Substitutions in a nanobody designed against a Pseudomonas DNA repair protein

Target, a DNA repair protein from Pseudomonas: MNIENRYTAAREKFFAENPRALTQIESVKPAVIEACGVTVDEYREQQRLVIFAEAARSRGLEIDEFVIRLLAESPEQANEWRLDQHRKIAAALGIDWDEYKQLNRIAG

Starting nanobody (numbered sequentially, not by an antibody scheme): QLQLVESGGGLVQAGGSMRLSCAASGSISGQLMGWHRQAPGKQRELVAAIYGGGTYLDDSVKGRFTISRDNTKNTVYLQMNSLKVEDTAVYYCARVLGGLGDDSYWGQGTQVTVSS

Structure prediction before any mutation:
């Protein structure tokens, strides 16, 4: 499962477990949102992202770690996903994977 | 938790002007912030809101009120001009995202009294 799908799944799980947060977002009248120059769907998507980020922050977690904790079914899967994120960071920075692991003290 | 403190209210003659301030304890960037008011015996009503670069004003205050914010000071302002006795109310700043039944994001309010 790729990382983009994990973020989406984590947000869906979070809001399934916290339906009042969705109700709060949806309580803002469309006319107010549209007067501010954005579509209702754009506003609601942005607020879902904001609330999700706030939930991570309130727990002292970075977003990536919050996603892993919401979705991972085992410590082994959680670690595999953490390594996958490191590989993507190394690739984006153009750093050799073995060098990246050494710099970040990652075993294996 | 975001805390909001309203200030700037008081007594003013009809036709006068007043500026309300709402100081937030944290970043308000990316938030829909709003000013509500509650007159005696009436329900709290949204008067103005700001999101990103856009604003909303209730029809009762269009042309008289302006909402703005300063993200570097985490502060939202309500400029009220051409005040009417009907504008007399307690004014509350809120993050509009919250406030369903629990009122967890409301400040204490600031009284605005417009005398004829």
């Amino acid at each position: 499962m790729n990382i983009e799908n994990r973020y989406t799944a984590a947000r869906e799980k979070f809001f399934a477990e916290n339906p009042r947060a969705l109700t709060q977002i949806e309580s803002v009248k469309p006319a107010v949102i549209e007067a501010c120059g954005v579509t209702v769907d754009e506003y609601r998507e942005q607020q879902r992202l904001v609330i999700f980020a706030e939930a991570a922050r309130s727990r002292g977690l970075e977003i990536d770690e919050f996603v892993i904790r919401l979705l991972a079914e085992s410590p082994e899967q959680a670690n595999e996903w953490r390594l996958d994120q490191h590989r993507k960071i190394a690739a984006a920075l153009g750093i050799d994977w073995d060098e990246y692991k050494q710099l970040n003290r990652i075993a294996g | 938790q975001l805390q909001l403190v309203e200030s700037g209210g008081g007594l003013v003659q009809a036709g006068g002007s007043m500026r309300l301030s709402c100081a937030a304890s944290g970043s308000i960037s990316g938030q829909l912030m709003g000013w509500h008011r509650q007159a005696p015996g009436k329900q709290r009503e949204l008067v103005a809101a700001i999101y990103g670069g856009g604003t909303y004003l209730d029809d009762s205050v269009k042309g008289r009120f302006t909402i703005s914010r300063d993200n570097t000071k985490n502060t939202v302002y309500l400029q009220m001009n051409s005040l009417k006795v009907e504008d007399t109310a307690v004014y509350y700043c809120a993050r509009v995202l919250g406030g369903l039944g629990d009122d967890s994001y409301w400040g204490q309010g600031t009284q605005v009294t417009v005398s004829s």

All structures and binding effects described here are computed, not measured.

1. How does G98S in the binder's CDR3 loop look for binding? Prediction: unremarkable, with binding unchanged. Gly98 only grazes the target's Gln24, and serine does the same. The added hydroxyl appears to find no useful partner, and the starting design remains the current lead.

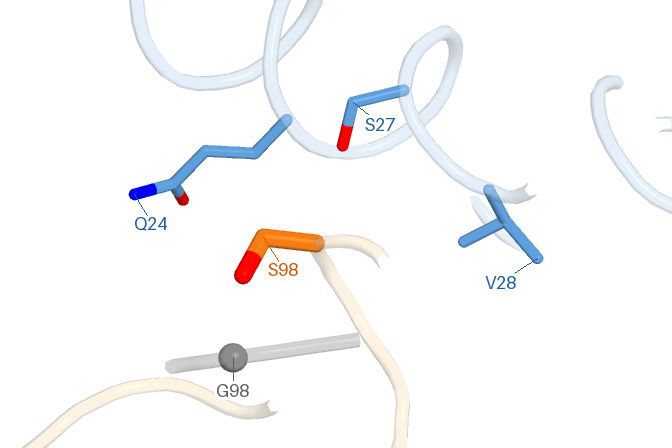
G98S near target Gln24, Ser27 and Val28, with the old binder laid onto the new pose, the old residue in gray, the new in orange and the target's in blue. The close-ups each come from a single predicted structure, whose polar contacts are dashed; the text follows the consensus of the predictions, so the two can differ.

2. Might the L32P variant be expected to bind the target more poorly? Prediction: yes, poorer binding is expected. Leu32, in CDR1, rests against the target's Val28 and Tyr43, whereas the proline variant cannot be placed reliably on the target. Proline has less hydrophobic reach and constrains the backbone, and either could explain the loss. Leu32 stays.

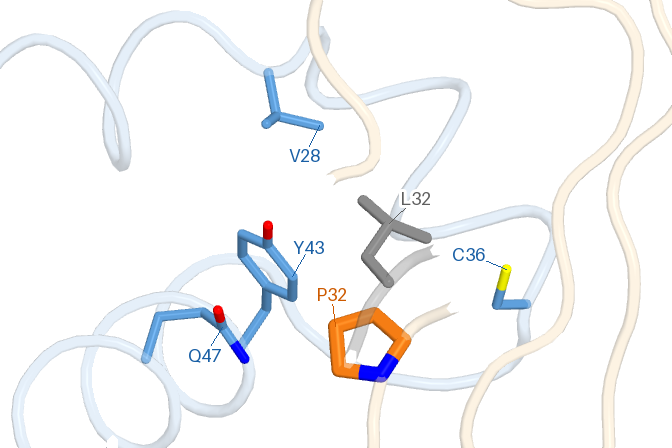
L32P with target Val28, Cys36, Tyr43 and Gln47.

3. After Q31L in CDR1, how well does this binder bind? Prediction: probably better than before. Gln31 lightly touches the target's Gln47, Val50 and Glu54, and leucine keeps only the slight contacts with Val50 and Glu54. A nonpolar side chain may be a better neighbor for Val50, though such faint contacts do not establish the cause. The Q31L variant becomes the current lead.

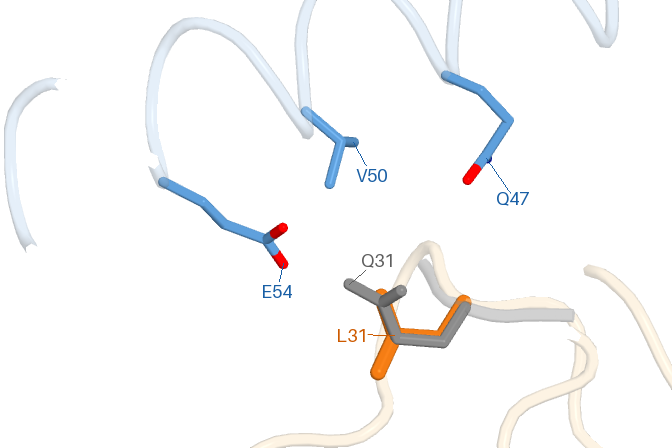
Q31L with target Gln47, Val50 and Glu54.

4. How does Y51V in CDR2 look for binding? Prediction: very poor; binding deteriorates sharply. Tyr51 lies against a patch formed by the target's Cys36, Val38 and Tyr43, while valine reaches only Cys36. Valine is hydrophobic but seems too short to cover the surface that the aromatic ring spans. The substitution is dropped.

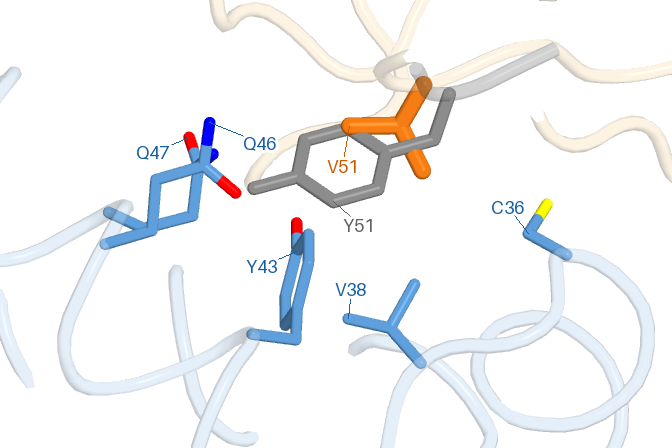
Y51V with target Cys36, Val38 and Tyr43.

5. Might a variant combining L32S, R95G, L97P and G99Y bind more poorly? Prediction: yes, far poorer binding is expected. In the current lead, Leu32 meets the target's Val28 and Tyr43. In CDR3, Arg95 forms a salt bridge with target Glu54, Leu97 brushes target Gln24, and Gly99 has no lasting contact. The variant has no dependable bound structure and is set aside. Removing a hydrophobic contact and a charge pair could both hurt, but no single substitution can be blamed.

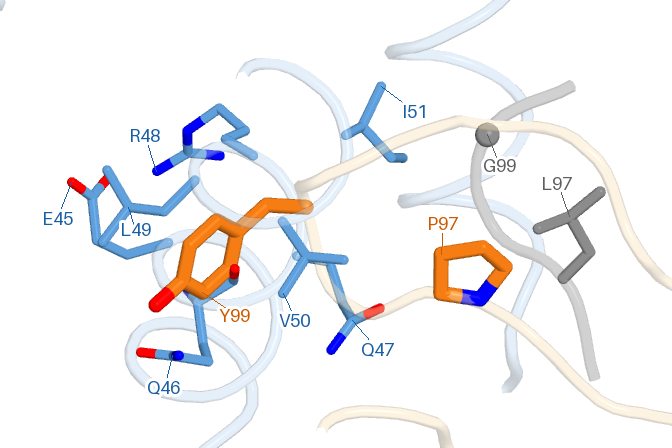
G99Y and L97P beside target residues Glu45 to Ile51, with the variant laid onto the earlier design's pose.

6. After Y56F in CDR2, how well does the nanobody bind? Prediction: probably about as well as before. Either ring sits against the target's Val32 and Ala35. These partners are nonpolar, which suggests that the ring does the work and the hydroxyl adds little. The current lead keeps Tyr56.

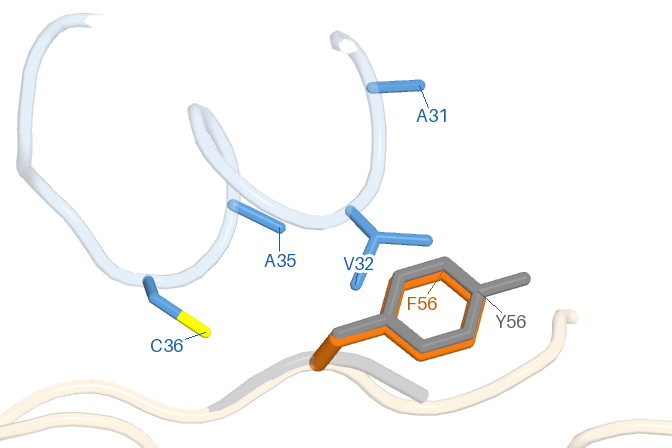
Y56F with target Ala31, Val32, Ala35 and Cys36.

7. How does G54F in CDR2 look for binding? Prediction: very poor, with a large loss of binding. Gly54 just reaches the target's Cys36, and with phenylalanine there the binder's placement becomes uncertain. The ring may not fit, or the loop may need a backbone shape that glycine adopts more easily. Gly54 is retained.

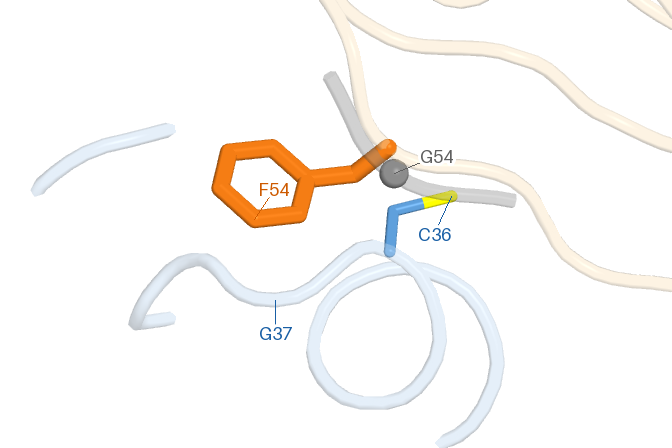
G54F with target Cys36 and Gly37.

8. Might the G98L variant be expected to bind more weakly? Prediction: no; binding should be similar. Where Gly98 skims the target's Gln24, leucine settles against the target's Ser27. A small polar partner probably offers leucine little hydrophobic reward, and the current lead is unchanged.

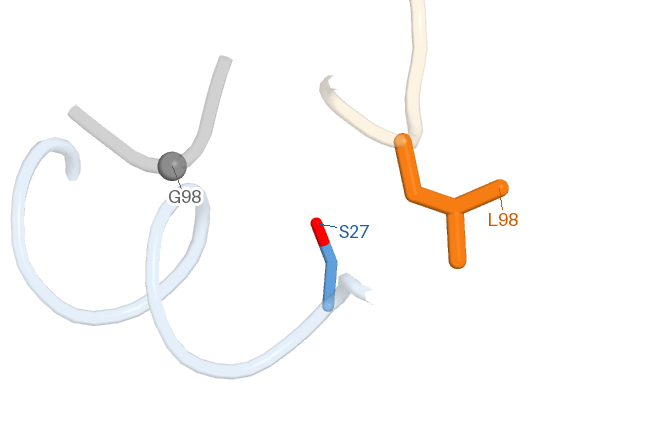
G98L beside target Ser27, with the old binder laid onto the new pose.

9. After L32P, Y51V, G99A and D102R together, how well does this binder bind? Prediction: probably much less well than before. In the current lead, Leu32 and Tyr51 between them cover the target's Val28, Cys36, Val38 and Tyr43, while Gly99 has no steady partner and Asp102 grazes target Gln24. No convincing complex emerges for the variant, which is discarded. L32P and Y51V were each unfavorable alone, so this round says little about the CDR3 substitutions.

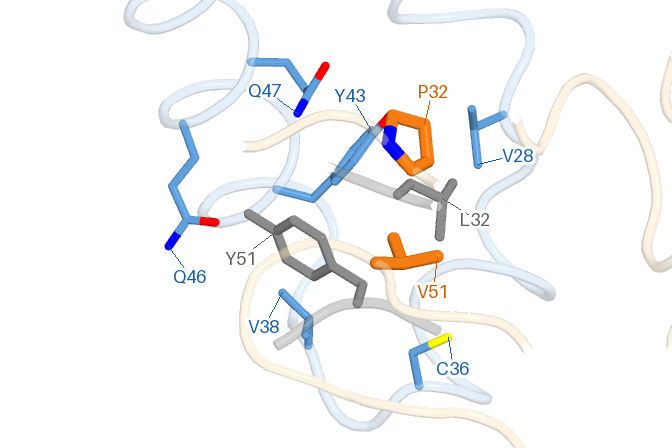
Y51V and L32P with target Val28, Cys36, Val38 and Tyr43.

10. How does D102Q in CDR3 look for binding? Prediction: unremarkable, with binding about the same. A faint contact with the target's Gln24 gives way to a faint one with its Arg20. Asp102 forms a salt bridge with Arg20 in the starting design but not in the current lead, which may be why its charge seems dispensable. The substitution is not kept.

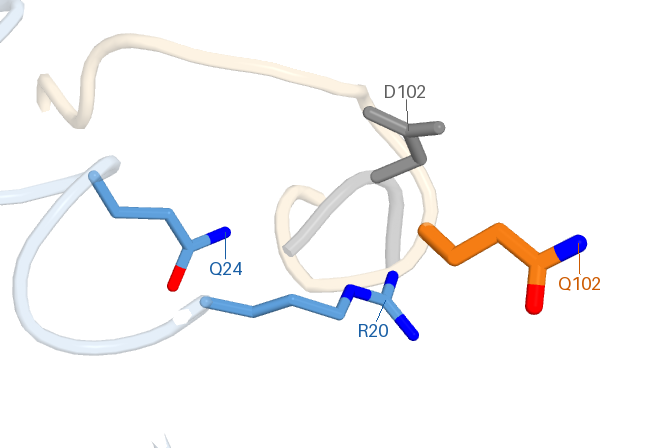
D102Q with target Arg20 and Gln24.

11. Might G98M be expected to weaken binding? Prediction: no; binding should be much the same. Methionine lies against the target's Gln24, which Gly98 hardly reaches. Serine, leucine and methionine have all made little difference here, so the position appears tolerant and its extra packing of little value. Gly98 stays.

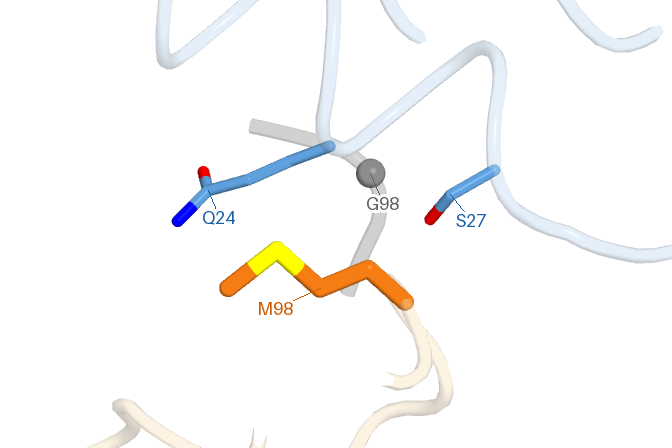
G98M near target Gln24 and Ser27, with the old binder laid onto the new pose.

12. After T55M, R95Y, L100F and G101E, how well does the nanobody bind? Prediction: probably less well than before. Met55, like threonine, only brushes the target's Ala35 and Cys36. Tyr95 loses arginine's salt bridge to target Glu54 and finds no steady replacement. Positions 100 and 101, previously without stable contacts, now graze the target, Phe100 at Ser27 and Val28 and Glu101 at Ser27, and the binder's Val96 closes in on Val28. The lost charge pair plausibly outweighs these gains, although this round does not isolate it. The current lead stands.

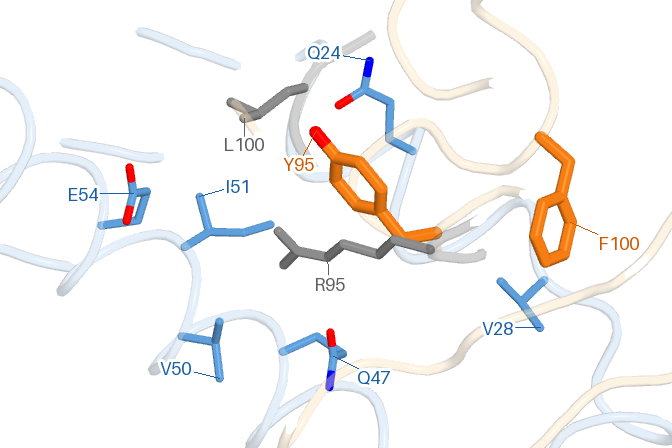
R95Y and L100F with target Gln24, Val28, Ile51 and Glu54.

13. How does the combination of L31H, L32V, R95W and L100H look for binding? Prediction: very poor; binding falls steeply. The variant has no trustworthy position on the target. It replaces Leu31, near target Val50 and Glu54, and Leu100, which has no steady partner. It also shortens the side chain facing target Val28 and Tyr43 and removes the positive charge paired with Glu54. These last changes are likely suspects, but their effects cannot be separated, and none is carried forward.

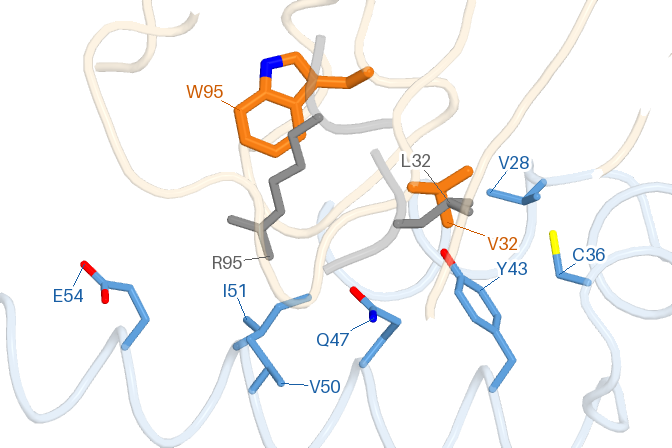
L32V and R95W with target Val28, Tyr43, Gln47 and Glu54.

14. Might a variant with G53E and L100S bind more poorly? Prediction: no; similar binding is expected. Neither position 53 in CDR2 nor position 100 in CDR3 holds a lasting target contact before or after, which probably explains why polar side chains are tolerated. The current lead is unchanged.

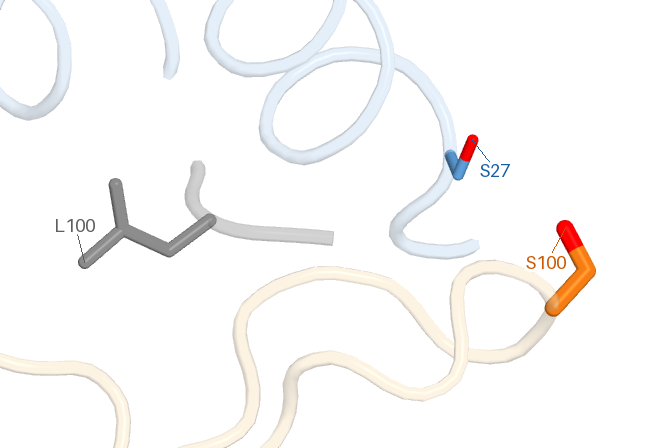
L100S near target Ser27, with the old binder laid onto the new pose.

15. After T55A, L57Y, V96I and L100S, how well does this binder bind? Prediction: probably better than before. Ala55 brushes the target's Ala35 and Cys36 as threonine did. Ile96 keeps valine's light touch on target Tyr43 but not on Val28, and positions 57 and 100 still lack steady contacts. The clearer changes lie elsewhere: the binder's Gly99 gains a backbone hydrogen bond to target Ser27 and its Asp103 settles against target Gln24, while framework Leu46 loses its packing with target Val32. CDR3 may be seated better, though no one substitution earns the credit. All four enter the current lead.

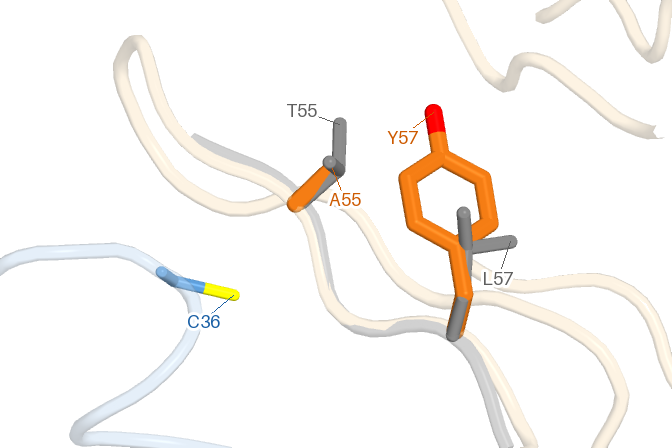
T55A and L57Y with target Cys36.

16. How do G101L and S104N in CDR3 look for binding? Prediction: promising; binding improves. Neither position has a stable target contact before or after, and the binder's Leu32 loses its packing against target Val28. The contacts do not explain the gain. Both substitutions join the current lead.

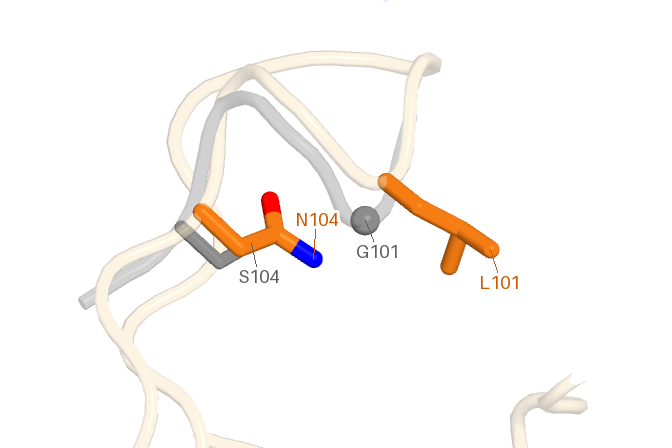
G101L and S104N, with no target residue close enough to be drawn.

17. Might A55T, which restores the original threonine, weaken binding? Prediction: no; binding should be similar. Either residue makes only glancing contact with the target's Ala35 and Cys36. This suggests that T55A was not the main source of the gain in round 15. Ala55 remains.

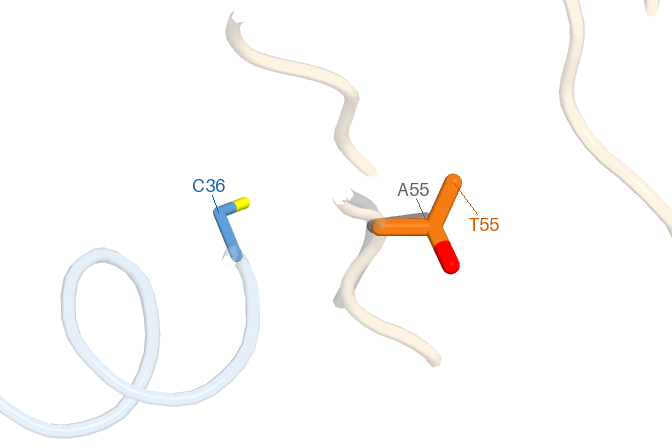
A55T with target Cys36.

18. After A49S and Y51S in CDR2, how well does the nanobody bind? Prediction: probably far less well than before. Ser49 grazes the target's Val32 and Cys36 just as alanine did. Ser51 still meets Cys36 but gives up target Val38 and Tyr43. A hydrogen bond between backbones appears from binder Gly54 to target Cys36, while the one from binder Gly99 to target Ser27 disappears. Given round 4, the missing ring is the likelier cause, though A49S is not tested alone. Neither is kept.

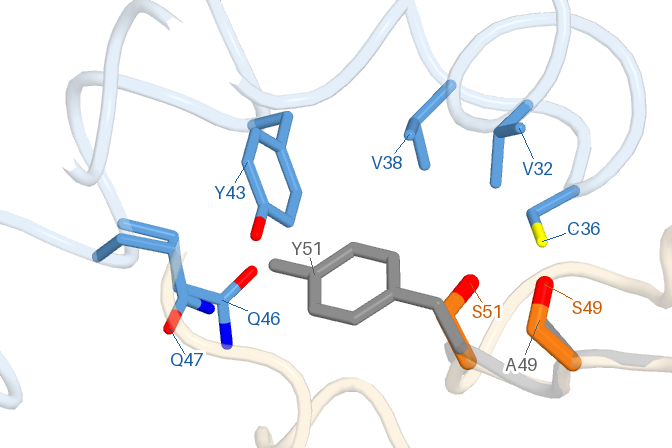
Y51S and A49S with target Val32, Cys36, Val38 and Tyr43.

19. How does Y51R look for binding? Prediction: very poor; binding deteriorates greatly. Arginine reaches the target's Cys36 and Tyr43 but loses tyrosine's contact with target Val38. Length alone seems insufficient: a flexible, charged side chain probably suits this largely nonpolar patch less well than an aromatic ring. Tyr51 stays.

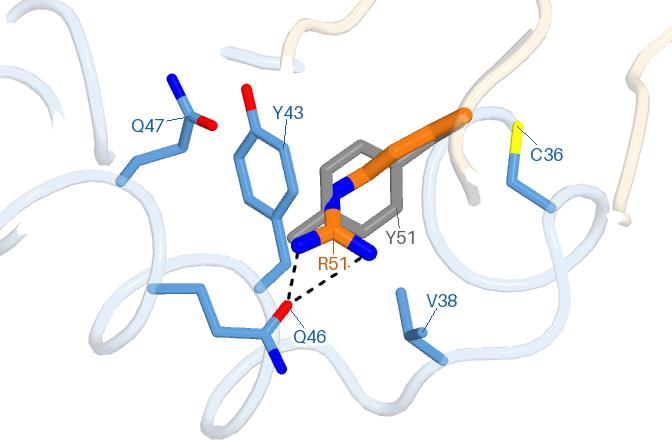
Y51R with target Cys36, Val38 and Tyr43.

The best design overall comes from round 16 and carries Q31L, T55A, L57Y, V96I, L100S, G101L and S104N. It is predicted to bind far better than the starting nanobody, and its interface is modelled with confidence.

Final sequence: QLQLVESGGGLVQAGGSMRLSCAASGSISGLLMGWHRQAPGKQRELVAAIYGGGAYYDDSVKGRFTISRDNTKNTVYLQMNSLKVEDTAVYYCARILGGSLDDNYWGQGTQVTVSS

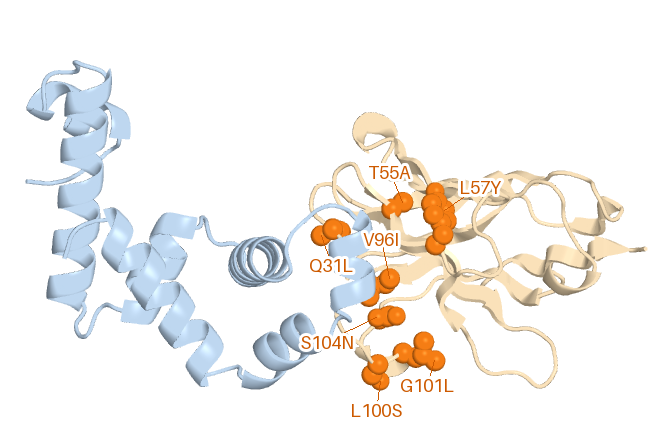
The whole final complex, with the target in pale blue, the binder in pale orange and side chains that differ from the start as orange spheres.

For this target, the predictions favor a binder that covers the nonpolar surface with aromatic and aliphatic side chains. The clearest preference is for Tyr51, against target Cys36, Val38 and Tyr43. Position 56 can present either tyrosine or phenylalanine to target Val32 and Ala35, and Leu32 adds packing on Tyr43. At the edge of the interface, leucine is preferred to glutamine at position 31.

Polar contacts complete the modelled site. The binder's Arg95 pairs with target Glu54, and every variant lacking it is predicted to bind worse, although each has other substitutions too. The backbones of binder Gly30 and Gly99 hydrogen bond to target Gln47 and Ser27, respectively, and binder Asp103 hydrogen bonds to and rests against target Gln24.

The predictions argue against small or charged replacements for binder Tyr51, proline at 32, a bulky ring at 54 and, less certainly, loss of the positive charge at 95. They are largely indifferent to the single substitutions tried at 55, 98 and 102. They also favor keeping the grouped CDR2 and CDR3 substitutions of the final design, which hardly touch the target and may help by shaping the loops that do.